A phenylalanine on a helix of the target, an iron-sulfur cluster biosynthesis family protein from Paraliobacillus, lay among the heavy-chain loops of the starting antibody Fv. Every binding verdict here came from a prediction of the interface, and the structures too were computed rather than measured.

Target sequence: MNLTITEIAVEKLKALNTHNQNYLVLLYDNDGCDCSVSGIPTIRFSNNRKEKDNDVTCTEFDVIVDSFHEMFFESEVKLDFIGNVFRLSSPAGMLNPVISRKTVIKEVLA

Starting Fv: VH: EVQLVESGGGLVQPGGSLRLSCAASGFTSSAVMAHWVRQAPGKGLEWVAYIIFSIGRTSYADSVKGRFTISADTSKNTAYLQMNSLRAEDTAVYYCARSDLSYDLALVYWGQGTLVTVSS VL: DIQMTQSPSSLSASVGDRVTITCRASQSISYKLAWYQQKPGKAPKLLIYSVSELASGVPSRFSGSRSGTDFTLTISSLQPEDFATYYCQQVSRGSWTFGQGTKVEIK

Co-folded model of the target and the binder:
């Protein structure tokens, strides 16, 4: 799996990583209250690498994904920053159209 | 409690079609995939297909590719298996199951099974 | 597709015996393996996920382990209710293949 991050998204991520978290994590987030079978692919900073985590190829960050979450993504994934939110997409389509700054630093806020 | 109930099984001639349904209640957000698993009489389990609800991605066993289609209607909490061009070797009990993210996508929830018999 | 070769196909054991069932994957699946128990006329029941994690309500006499592509289900002290057929399943991307099953008979 490859993660491509646009230059503007890299700058915004570095600005958000004020606590120097070691990893950018790709995950399928189902923590929010949802009355259906829904969760969404997303990103978050973390210091926690688990044995089940796989490396994701990325130039700018150390990126990991839980190997069971990997199937919710594509082999090529792109992260961009447009309209004050992050967007996660693939050649097959949009994975997450709105990832807030609060979502990215959720582990620090907890 | 997630509860799964299959329906739509029965007797069908070779070359015929049948549609199975799997209605679910007690959904949790972590029950992220639906599966069909079949068991021919006196035989082992054979995985047939899955669908990932959030993105609609499907996968099929080679034995059913091009003949079977898995689908879901999330508004009705129901998964379906459309079976076309049925063959005698498709005779089996068909189970629906759900993968749960809290169990690393293992098949945690199972229905009771519905019998499909393909015979002249 | 990844093939799962399960052995033995059947065994007989006495109550209190240690029982070992193995699965071999045809290629690396890391820890993406689950074990199921199926009693006659019933749907399968999840026992173990991710090689070694016990599902809710599963007795601690059940355990799982891995060495490379070889996976083992162990029942440390067989009980009468453990009479069943056991299946491994790989949950890798693509087909989610089952082993052919191991029937455990209690004397």
């Amino acid at each position: 799996m490859n993660l491509t991050i646009t230059e503007i998204a890299v700058e915004k991520l570095k600005a958000l990583n004020t606590h120097n978290q070691n990893y950018l994590v790709l995950l399928y987030d189902n923590d929010g209250c949802d009355c259906s079978v829904s969760g969404i692919p997303t990103i978050r900073f973390s210091n926690n690498r688990k044995e089940k985590d796989n490396d994701v190829t990325c130039t700018e960050f150390d990126v990991i994904v839980d190997s069971f979450h990997e199937m919710f993504f594509e082999s090529e994934v792109k992260l961009d920053f447009i309209g004050n939110v992050f967007r996660l997409s693939s050649p097959a389509g949009m994975l997450n159209p709105v990832i807030s700054r609060k979502t990215v630093i959720k582990e620090v806020l907890a | 409690e997630v509860q799964l109930v299959e329906s739509g099984g029965g007797l069908v001639q070779p070359g015929g079609s049948l549609r199975l349904s799997c209605a679910a209640s007690g959904f949790t957000s972590s029950a992220v995939m639906a599966h069909w698993v079949r068991q021919a009489p006196g035989k082992g389990l054979e995985w047939v297909a899955y669908i990932i609800f959030s993105i609609g991605r499907t996968s099929y066993a080679d034995s059913v590719k091009g003949r079977f289609t898995i689908s879901a209607d999330t508004s009705k909490n129901t998964a379906y298996l459309q079976m076309n061009s049925l063959r005698a070797e498709d005779t089996a009990v068909y189970y629906c199951a759900r993968s749960d993210l809290s169990y690393d996508l293992a098949l945690v929830y199972w229905g009771q099974g519905t019998l499909v018999t393909v015979s002249s | 597709d990844i093939q799962m070769t399960q052995s033995p196909s059947s065994l007989s054991a006495s109550v209190g015996d240690r029982v070992t069932i193995t699965c071999r994957a045809s290629q690396s699946i890391s820890y993406k393996l689950a074990w199921y128990q199926q009693k006659p006329g019933k749907a399968p029941k999840l026992l173990i996920y991710s090689v070694s994690e016990l599902a809710s309500g599963v007795p601690s006499r059940f355990s799982g382990s891995r060495s490379g592509t070889d996976f083992t289900l162990t029942i440390s002290s067989l009980q009468p209710e453990d009479f069943a057929t056991y299946y491994c399943q790989q949950v890798s991307r693509g087909s989610w293949t089952f082993g052919q099953g191991t029937k455990v008979e209690i004397k």

HC and LC mark the antibody's heavy and light chains, each numbered sequentially rather than by an antibody scheme. Residues without a prefix belong to the target, including that phenylalanine, Phe72. The baseline is the best design at each step.

## Mutant 1: HC 55, LC 31

HC isoleucine 55 to leucine, in CDR-H2, was paired with LC tyrosine 31 to isoleucine, in CDR-L1. The old residues touched Phe72 and Lys52, respectively. Introduced into the starting Fv, the pair was a predicted improvement for binding and became the baseline. HC Leu55 stayed on Phe72, while LC Ile31 met Phe68. That nonpolar pairing may have helped, though neither mutation was tested alone.

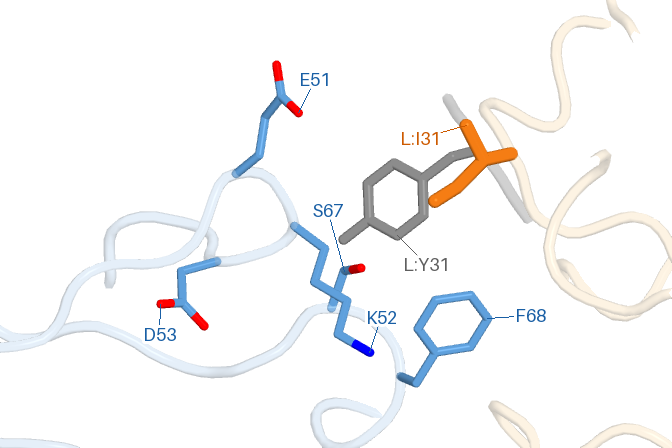
LC tyrosine 31 (gray) to isoleucine (orange), with target residues in blue, including Lys52 and Phe68. The close-ups each come from a single predicted structure, whose polar contacts are dashed; the text counts only contacts that most of the models share.

## Mutant 2: HC 30 and 32

CDR-H1 received HC serine 30 to valine and HC valine 32 to proline. The serine had grazed Asn30, and the old valine lay against Tyr28 and Phe72. The model indicated improved binding, and both mutations joined the baseline. HC Val30 packed against Tyr28 and Asn30, and HC Pro32 kept both aromatic partners. Added packing or a stiffer loop perhaps outweighed losing the hydrogen bond from HC Ser29 to the Asn30 backbone.

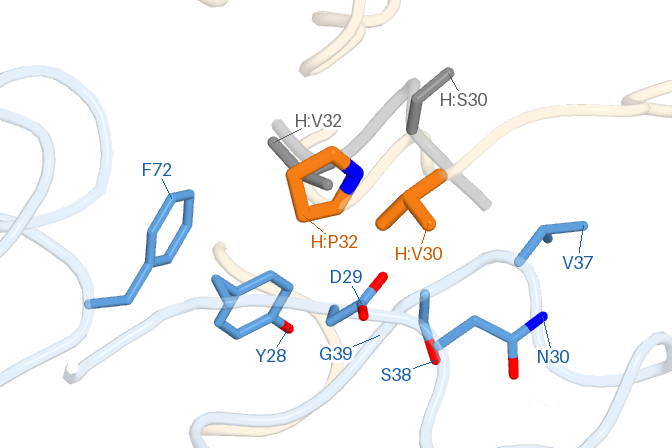
HC serine 30 to valine and HC valine 32 to proline, with Tyr28, Asn30 and Phe72.

## Mutant 3: HC 27 and 101

HC phenylalanine 27 to methionine altered a CDR-H1 contact with Val37, and HC leucine 101 to phenylalanine altered CDR-H3 contacts with Tyr28, His69 and Phe72. For this mutant, predicted affinity fell relative to the baseline. HC Met27 found no lasting partner. HC Phe101 added Ser38, but HC Pro32 and HC Ser54 lost their hold on Tyr28, suggesting that the ring displaced its neighbours.

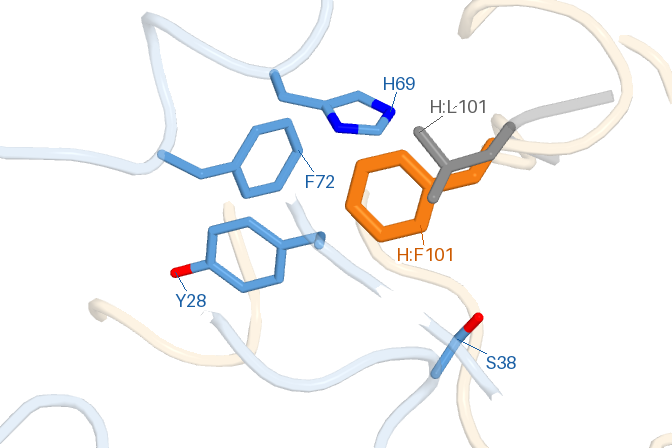
HC leucine 101 to phenylalanine, with Tyr28, Ser38, His69 and Phe72.

## Mutant 4: HC 31 and 57

HC alanine 31 to glutamine came with HC arginine 57 to leucine. The alanine shared a backbone hydrogen bond with Val37; the arginine, in CDR-H2, bonded to the Met71 backbone and formed a salt bridge with Glu74. In silico, affinity was about unchanged, and the baseline stood. HC Gln31 kept the backbone bond, while HC Leu57 only brushed Glu74. The salt bridge may have been worth little, unless the glutamine compensated.

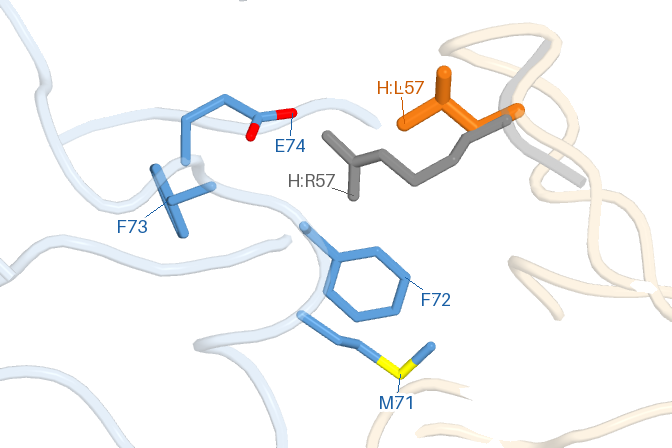
HC arginine 57 to leucine, with Met71 and Glu74.

## Mutant 5: HC 32 and 104

HC proline 32 to histidine was combined with HC aspartate 104 to valine. The proline rested on Tyr28 and Phe72; the aspartate, in CDR-H3, touched Phe68 and formed a salt bridge with Lys52. Together, the mutations were a large setback for predicted binding. The antibody could not be placed reliably, so no contacts were available to explain the loss.

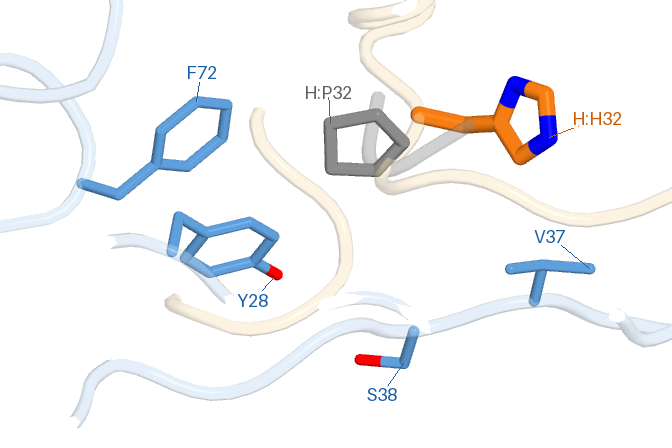
HC proline 32 to histidine, with Tyr28 and Phe72.

## Mutant 6: HC 104

HC aspartate 104 to glycine removed the side chain that met Lys52 and Phe68. The model reported impaired binding. The glycine only skimmed Phe68, and the salt bridge was gone. Lost charge pairing and packing were the likely causes, perhaps along with a looser loop.

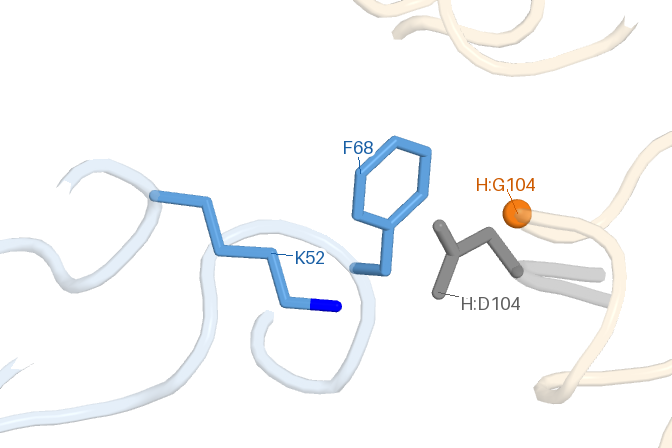
HC aspartate 104 to glycine, with Lys52 and Phe68.

## Mutant 7: HC 50, LC 31

HC tyrosine 50 to glycine removed a CDR-H2 ring lying on Met71, and LC isoleucine 31 to valine shortened a side chain on Phe68. Computed affinity dropped far below the baseline. LC Val31 still reached Phe68, whereas HC Gly50 made no stable contact, and CDR-H1 lost some packing on Val37 and Tyr28. A cavity beside Met71 was a plausible cause, though the mutations were not separated.

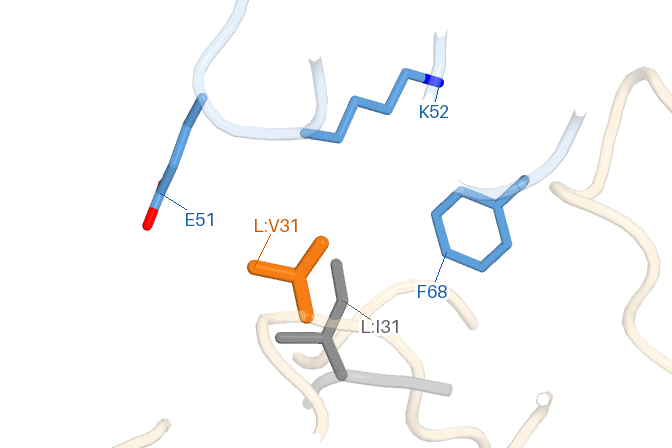
LC isoleucine 31 to valine, with Glu51, Lys52 and Phe68.

## Mutant 8: HC 32, LC 32

HC proline 32 to phenylalanine, at the contact with Tyr28 and Phe72, accompanied LC lysine 32 to arginine. The lysine touched Ser67 and Phe68 and bonded to the Ser67 backbone. In silico, the pair lowered affinity. HC Phe32 additionally reached Val37 and Ser38, and LC Arg32 gained a hydrogen bond to the Ser67 side chain. However, the antibody shifted on the target, so the extra bulk may have disturbed the overall fit.

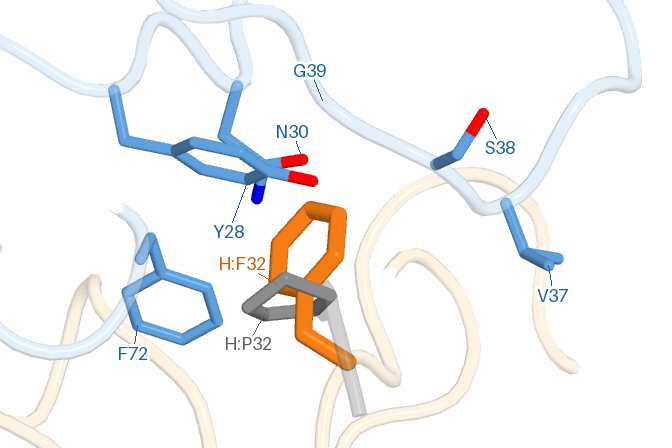
HC proline 32 to phenylalanine, with Tyr28, Val37, Ser38 and Phe72.

## Mutant 9: HC 32 and 105

HC proline 32 to phenylalanine, beside Tyr28 and Phe72, recurred with HC leucine 105 to isoleucine. That CDR-H3 leucine spanned Phe68, Met71 and Phe72. Introduced into the baseline, the pair was a major predicted setback. HC Phe32 kept the proline's partners, but HC Ile105 lost Met71. Branching nearer the backbone may have suited the helix poorly, although the phenylalanine could have shared the blame.

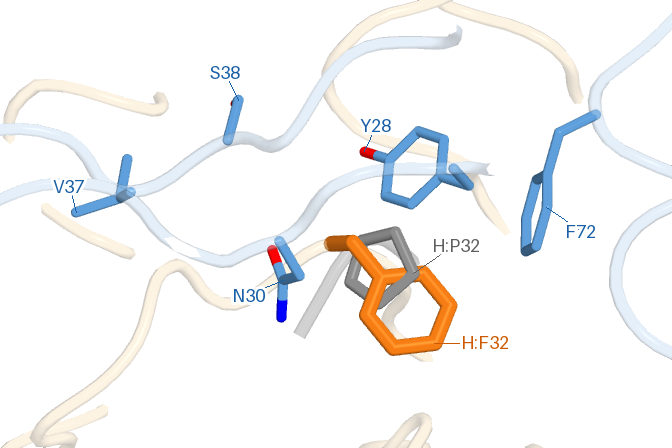
HC proline 32 to phenylalanine, with Tyr28 and Phe72.

## Mutant 10: HC 101, LC 31

HC leucine 101 to histidine was paired with LC isoleucine 31 to glutamine. The leucine contacted Tyr28, His69 and Phe72, and the isoleucine contacted Phe68. The model's output was severely impaired binding. No trustworthy arrangement of the complex emerged, so a mismatch between polar side chains and these aromatic surfaces remained only a guess.

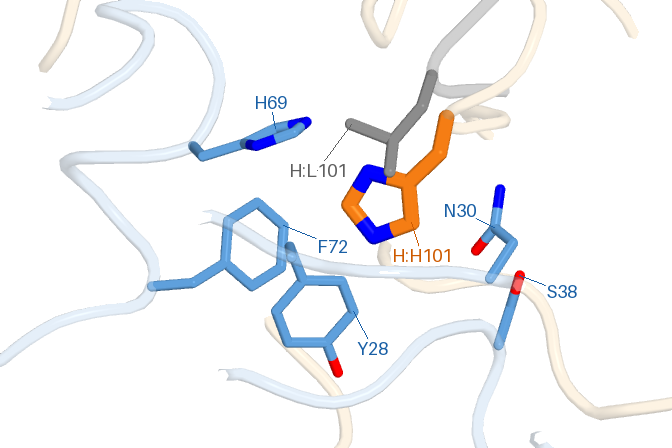
HC leucine 101 to histidine, with Tyr28, His69 and Phe72.

## Mutant 11: HC 27

HC phenylalanine 27 to histidine changed the ring resting on Val37. Predicted affinity stayed roughly level, and the mutation was not kept. HC His27 had no persistent contact and HC Val30 lost Asn30, but the backbones of HC Thr28 and HC Ser29 gained hydrogen bonds to Ser38 and Asn30. Either the Val37 packing mattered little or these bonds made up for it.

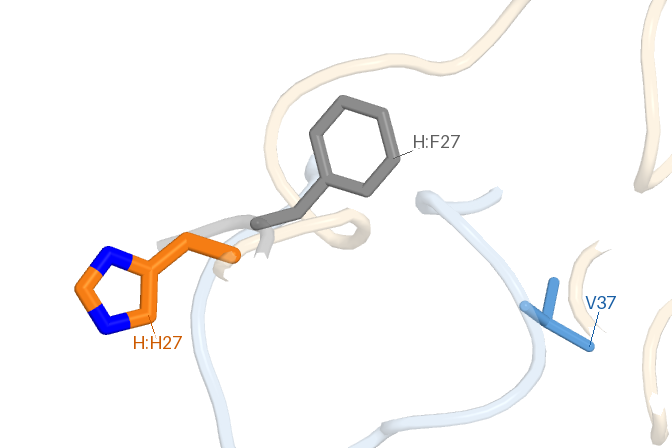
HC phenylalanine 27 to histidine, with Val37.

## Mutant 12: HC 30 and 55

HC valine 30 to tyrosine and HC leucine 55 to tryptophan enlarged two side chains, the first on Tyr28 and Asn30, the second on Phe72. The pair was expected to lower affinity. HC Tyr30 formed hydrogen bonds along Tyr28, Asp29 and Asn30, while HC Trp55 left Phe72 for Glu74. The new bonds perhaps failed to repay the cost of burying polar groups and giving up nonpolar packing.

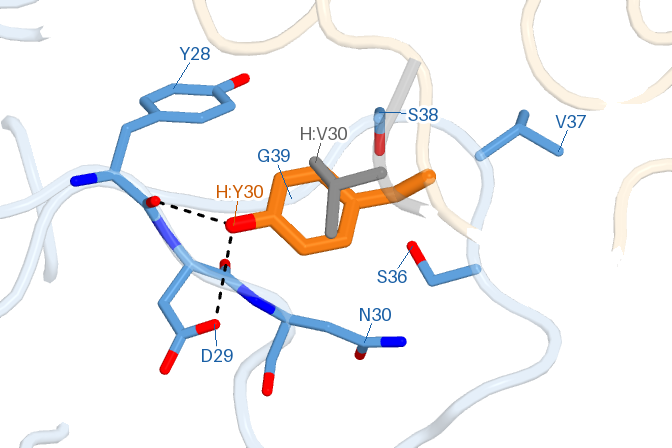
HC valine 30 to tyrosine, with Tyr28, Asp29, Asn30 and Gly39.

## Mutant 13: HC 104, LC 96

HC aspartate 104 to glycine, at the contact with Lys52 and Phe68, returned alongside LC tryptophan 96 to tyrosine, at a CDR-L3 contact with Met71. In this binder, they were a severe setback for modelled binding. HC Gly104 hardly reached Phe68, and LC Tyr96 only grazed Met71. Because the glycine alone had cost less, the smaller ring probably added to the damage by covering Met71 poorly.

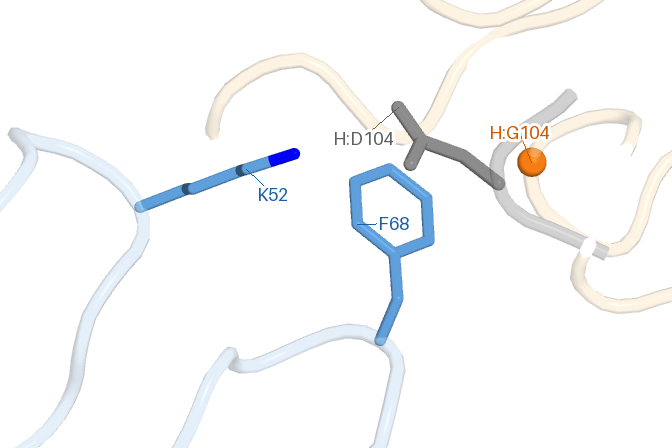
HC aspartate 104 to glycine, with Lys52 and Phe68.

## Mutant 14: HC 32 and 101

HC proline 32 to alanine and HC leucine 101 to glycine trimmed residues that shared Tyr28 and Phe72; the leucine also touched His69. The model returned greatly impaired binding. HC Ala32 kept both partners, but HC Gly101 merely brushed Asn30, and HC Ser54 lost its bond to Tyr28. A gap against the rings or greater loop flexibility could have been responsible.

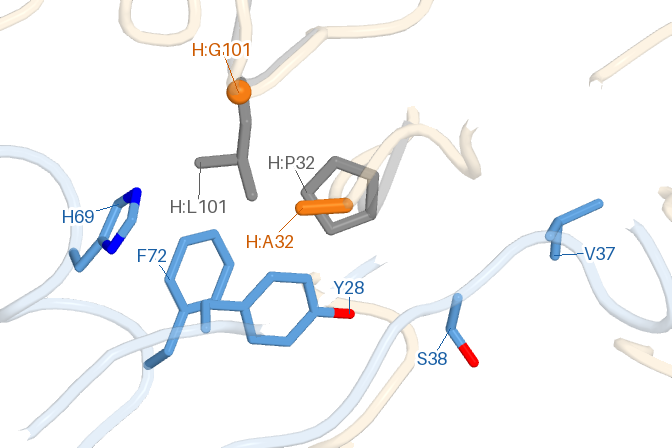
HC proline 32 to alanine and HC leucine 101 to glycine, with Tyr28, His69 and Phe72.

## Mutant 15: HC 105

HC leucine 105 to tryptophan enlarged the side chain facing Phe68, Met71 and Phe72. Relative to the baseline, predicted affinity fell steeply. The tryptophan kept those partners and bonded to the Phe68 backbone, but CDR-H1 lost contacts with Tyr28, Asn30 and Val37 as others formed elsewhere. The large ring probably forced the interface into a poorer arrangement.

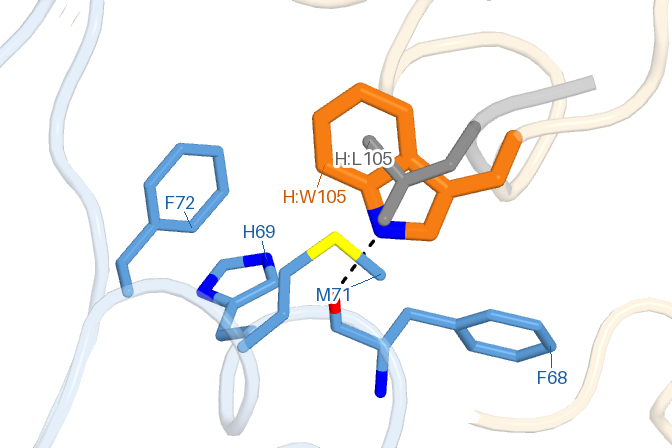
HC leucine 105 to tryptophan, with Phe68, Met71 and Phe72.

## Mutant 16: HC 54

HC serine 54 to tyrosine replaced a CDR-H2 residue that hydrogen-bonded to Tyr28. In silico, the mutation raised affinity, and it entered the baseline. HC Tyr54 gave up that bond, lay against Ile40 and Pro41, and hydrogen-bonded to the Leu95 backbone. Its length apparently brought new strand surface within reach, with the ring covering nonpolar side chains and the hydroxyl finding a polar partner.

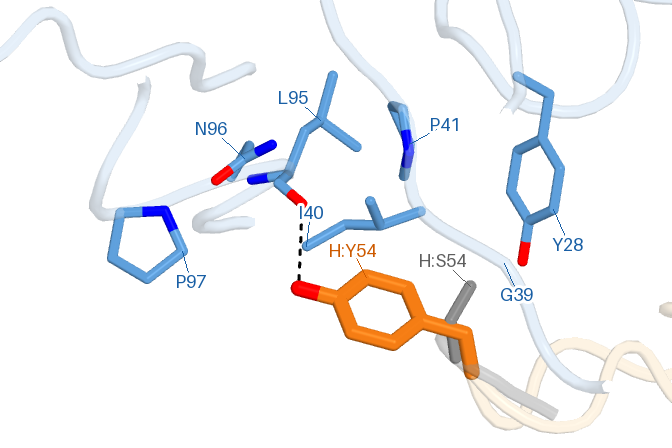
HC serine 54 to tyrosine, with Tyr28, Ile40, Pro41 and Leu95.

## Mutant 17: HC 101

HC leucine 101 to alanine shortened the side chain among Tyr28, His69 and Phe72. Introduced into the new baseline, it was a large predicted setback. The alanine held no steady contact, and new packing between HC Phe53 and Ser38 did not compensate. This single mutation suggested that filling the space between the target's rings was important.

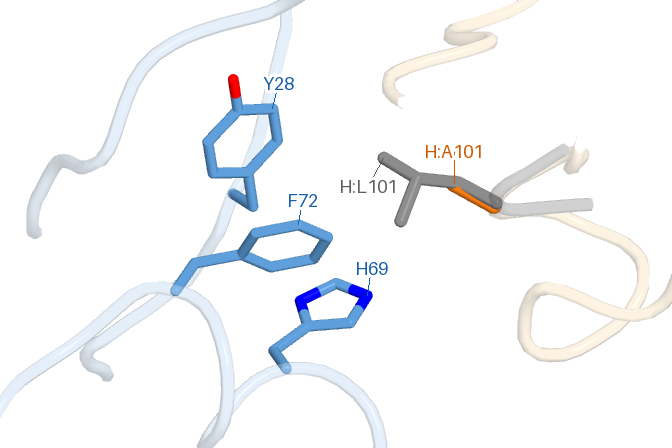
HC leucine 101 to alanine, with Tyr28, His69 and Phe72.

## What the predictions favored

Mutant 16 was the best design, with a confidently modelled interface and far better predicted binding than the start. It carried HC Val30, HC Pro32, HC Tyr54, HC Leu55 and LC Ile31.

Final Fv: VH: EVQLVESGGGLVQPGGSLRLSCAASGFTSVAPMAHWVRQAPGKGLEWVAYIIFYLGRTSYADSVKGRFTISADTSKNTAYLQMNSLRAEDTAVYYCARSDLSYDLALVYWGQGTLVTVSS VL: DIQMTQSPSSLSASVGDRVTITCRASQSISIKLAWYQQKPGKAPKLLIYSVSELASGVPSRFSGSRSGTDFTLTISSLQPEDFATYYCQQVSRGSWTFGQGTKVEIK

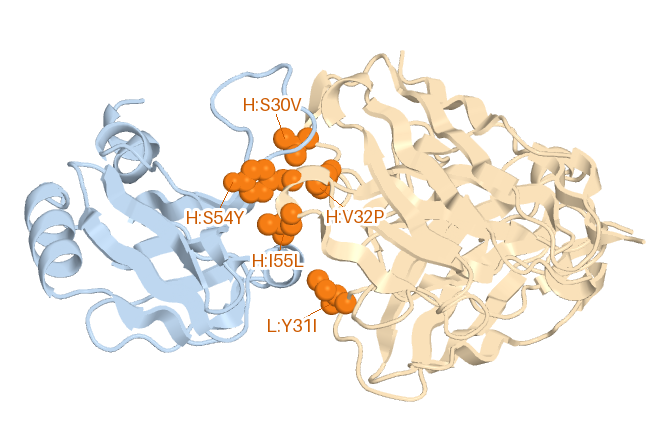
The final complex, with the target pale blue, the antibody pale orange and side chains that differ from the start as orange spheres.

The predictions favored closely fitted nonpolar cover over Phe68, Met71, Phe72 and neighbouring Tyr28. Single mutations supported leucine at HC 101 and HC 105, aspartate at HC 104 opposite Lys52, and tyrosine at HC 54 reaching Ile40, Pro41 and Leu95.

Paired mutations gave less direct support for keeping the large rings of HC Tyr50 and LC Trp96 against Met71, for proline at HC 32, and for aliphatic side chains at HC 30, HC 55 and LC 31. HC 27, HC 31 and HC 57 appeared more tolerant.

The predictions argued against hollowing out the central contacts, as with alanine at HC 101, or crowding them, as with tryptophan at HC 105. Mutants with aromatic rings at HC 32 or HC 101 also fared poorly, though always alongside another mutation. Extra hydrogen bonds did not rescue predicted binding where the central packing was disturbed.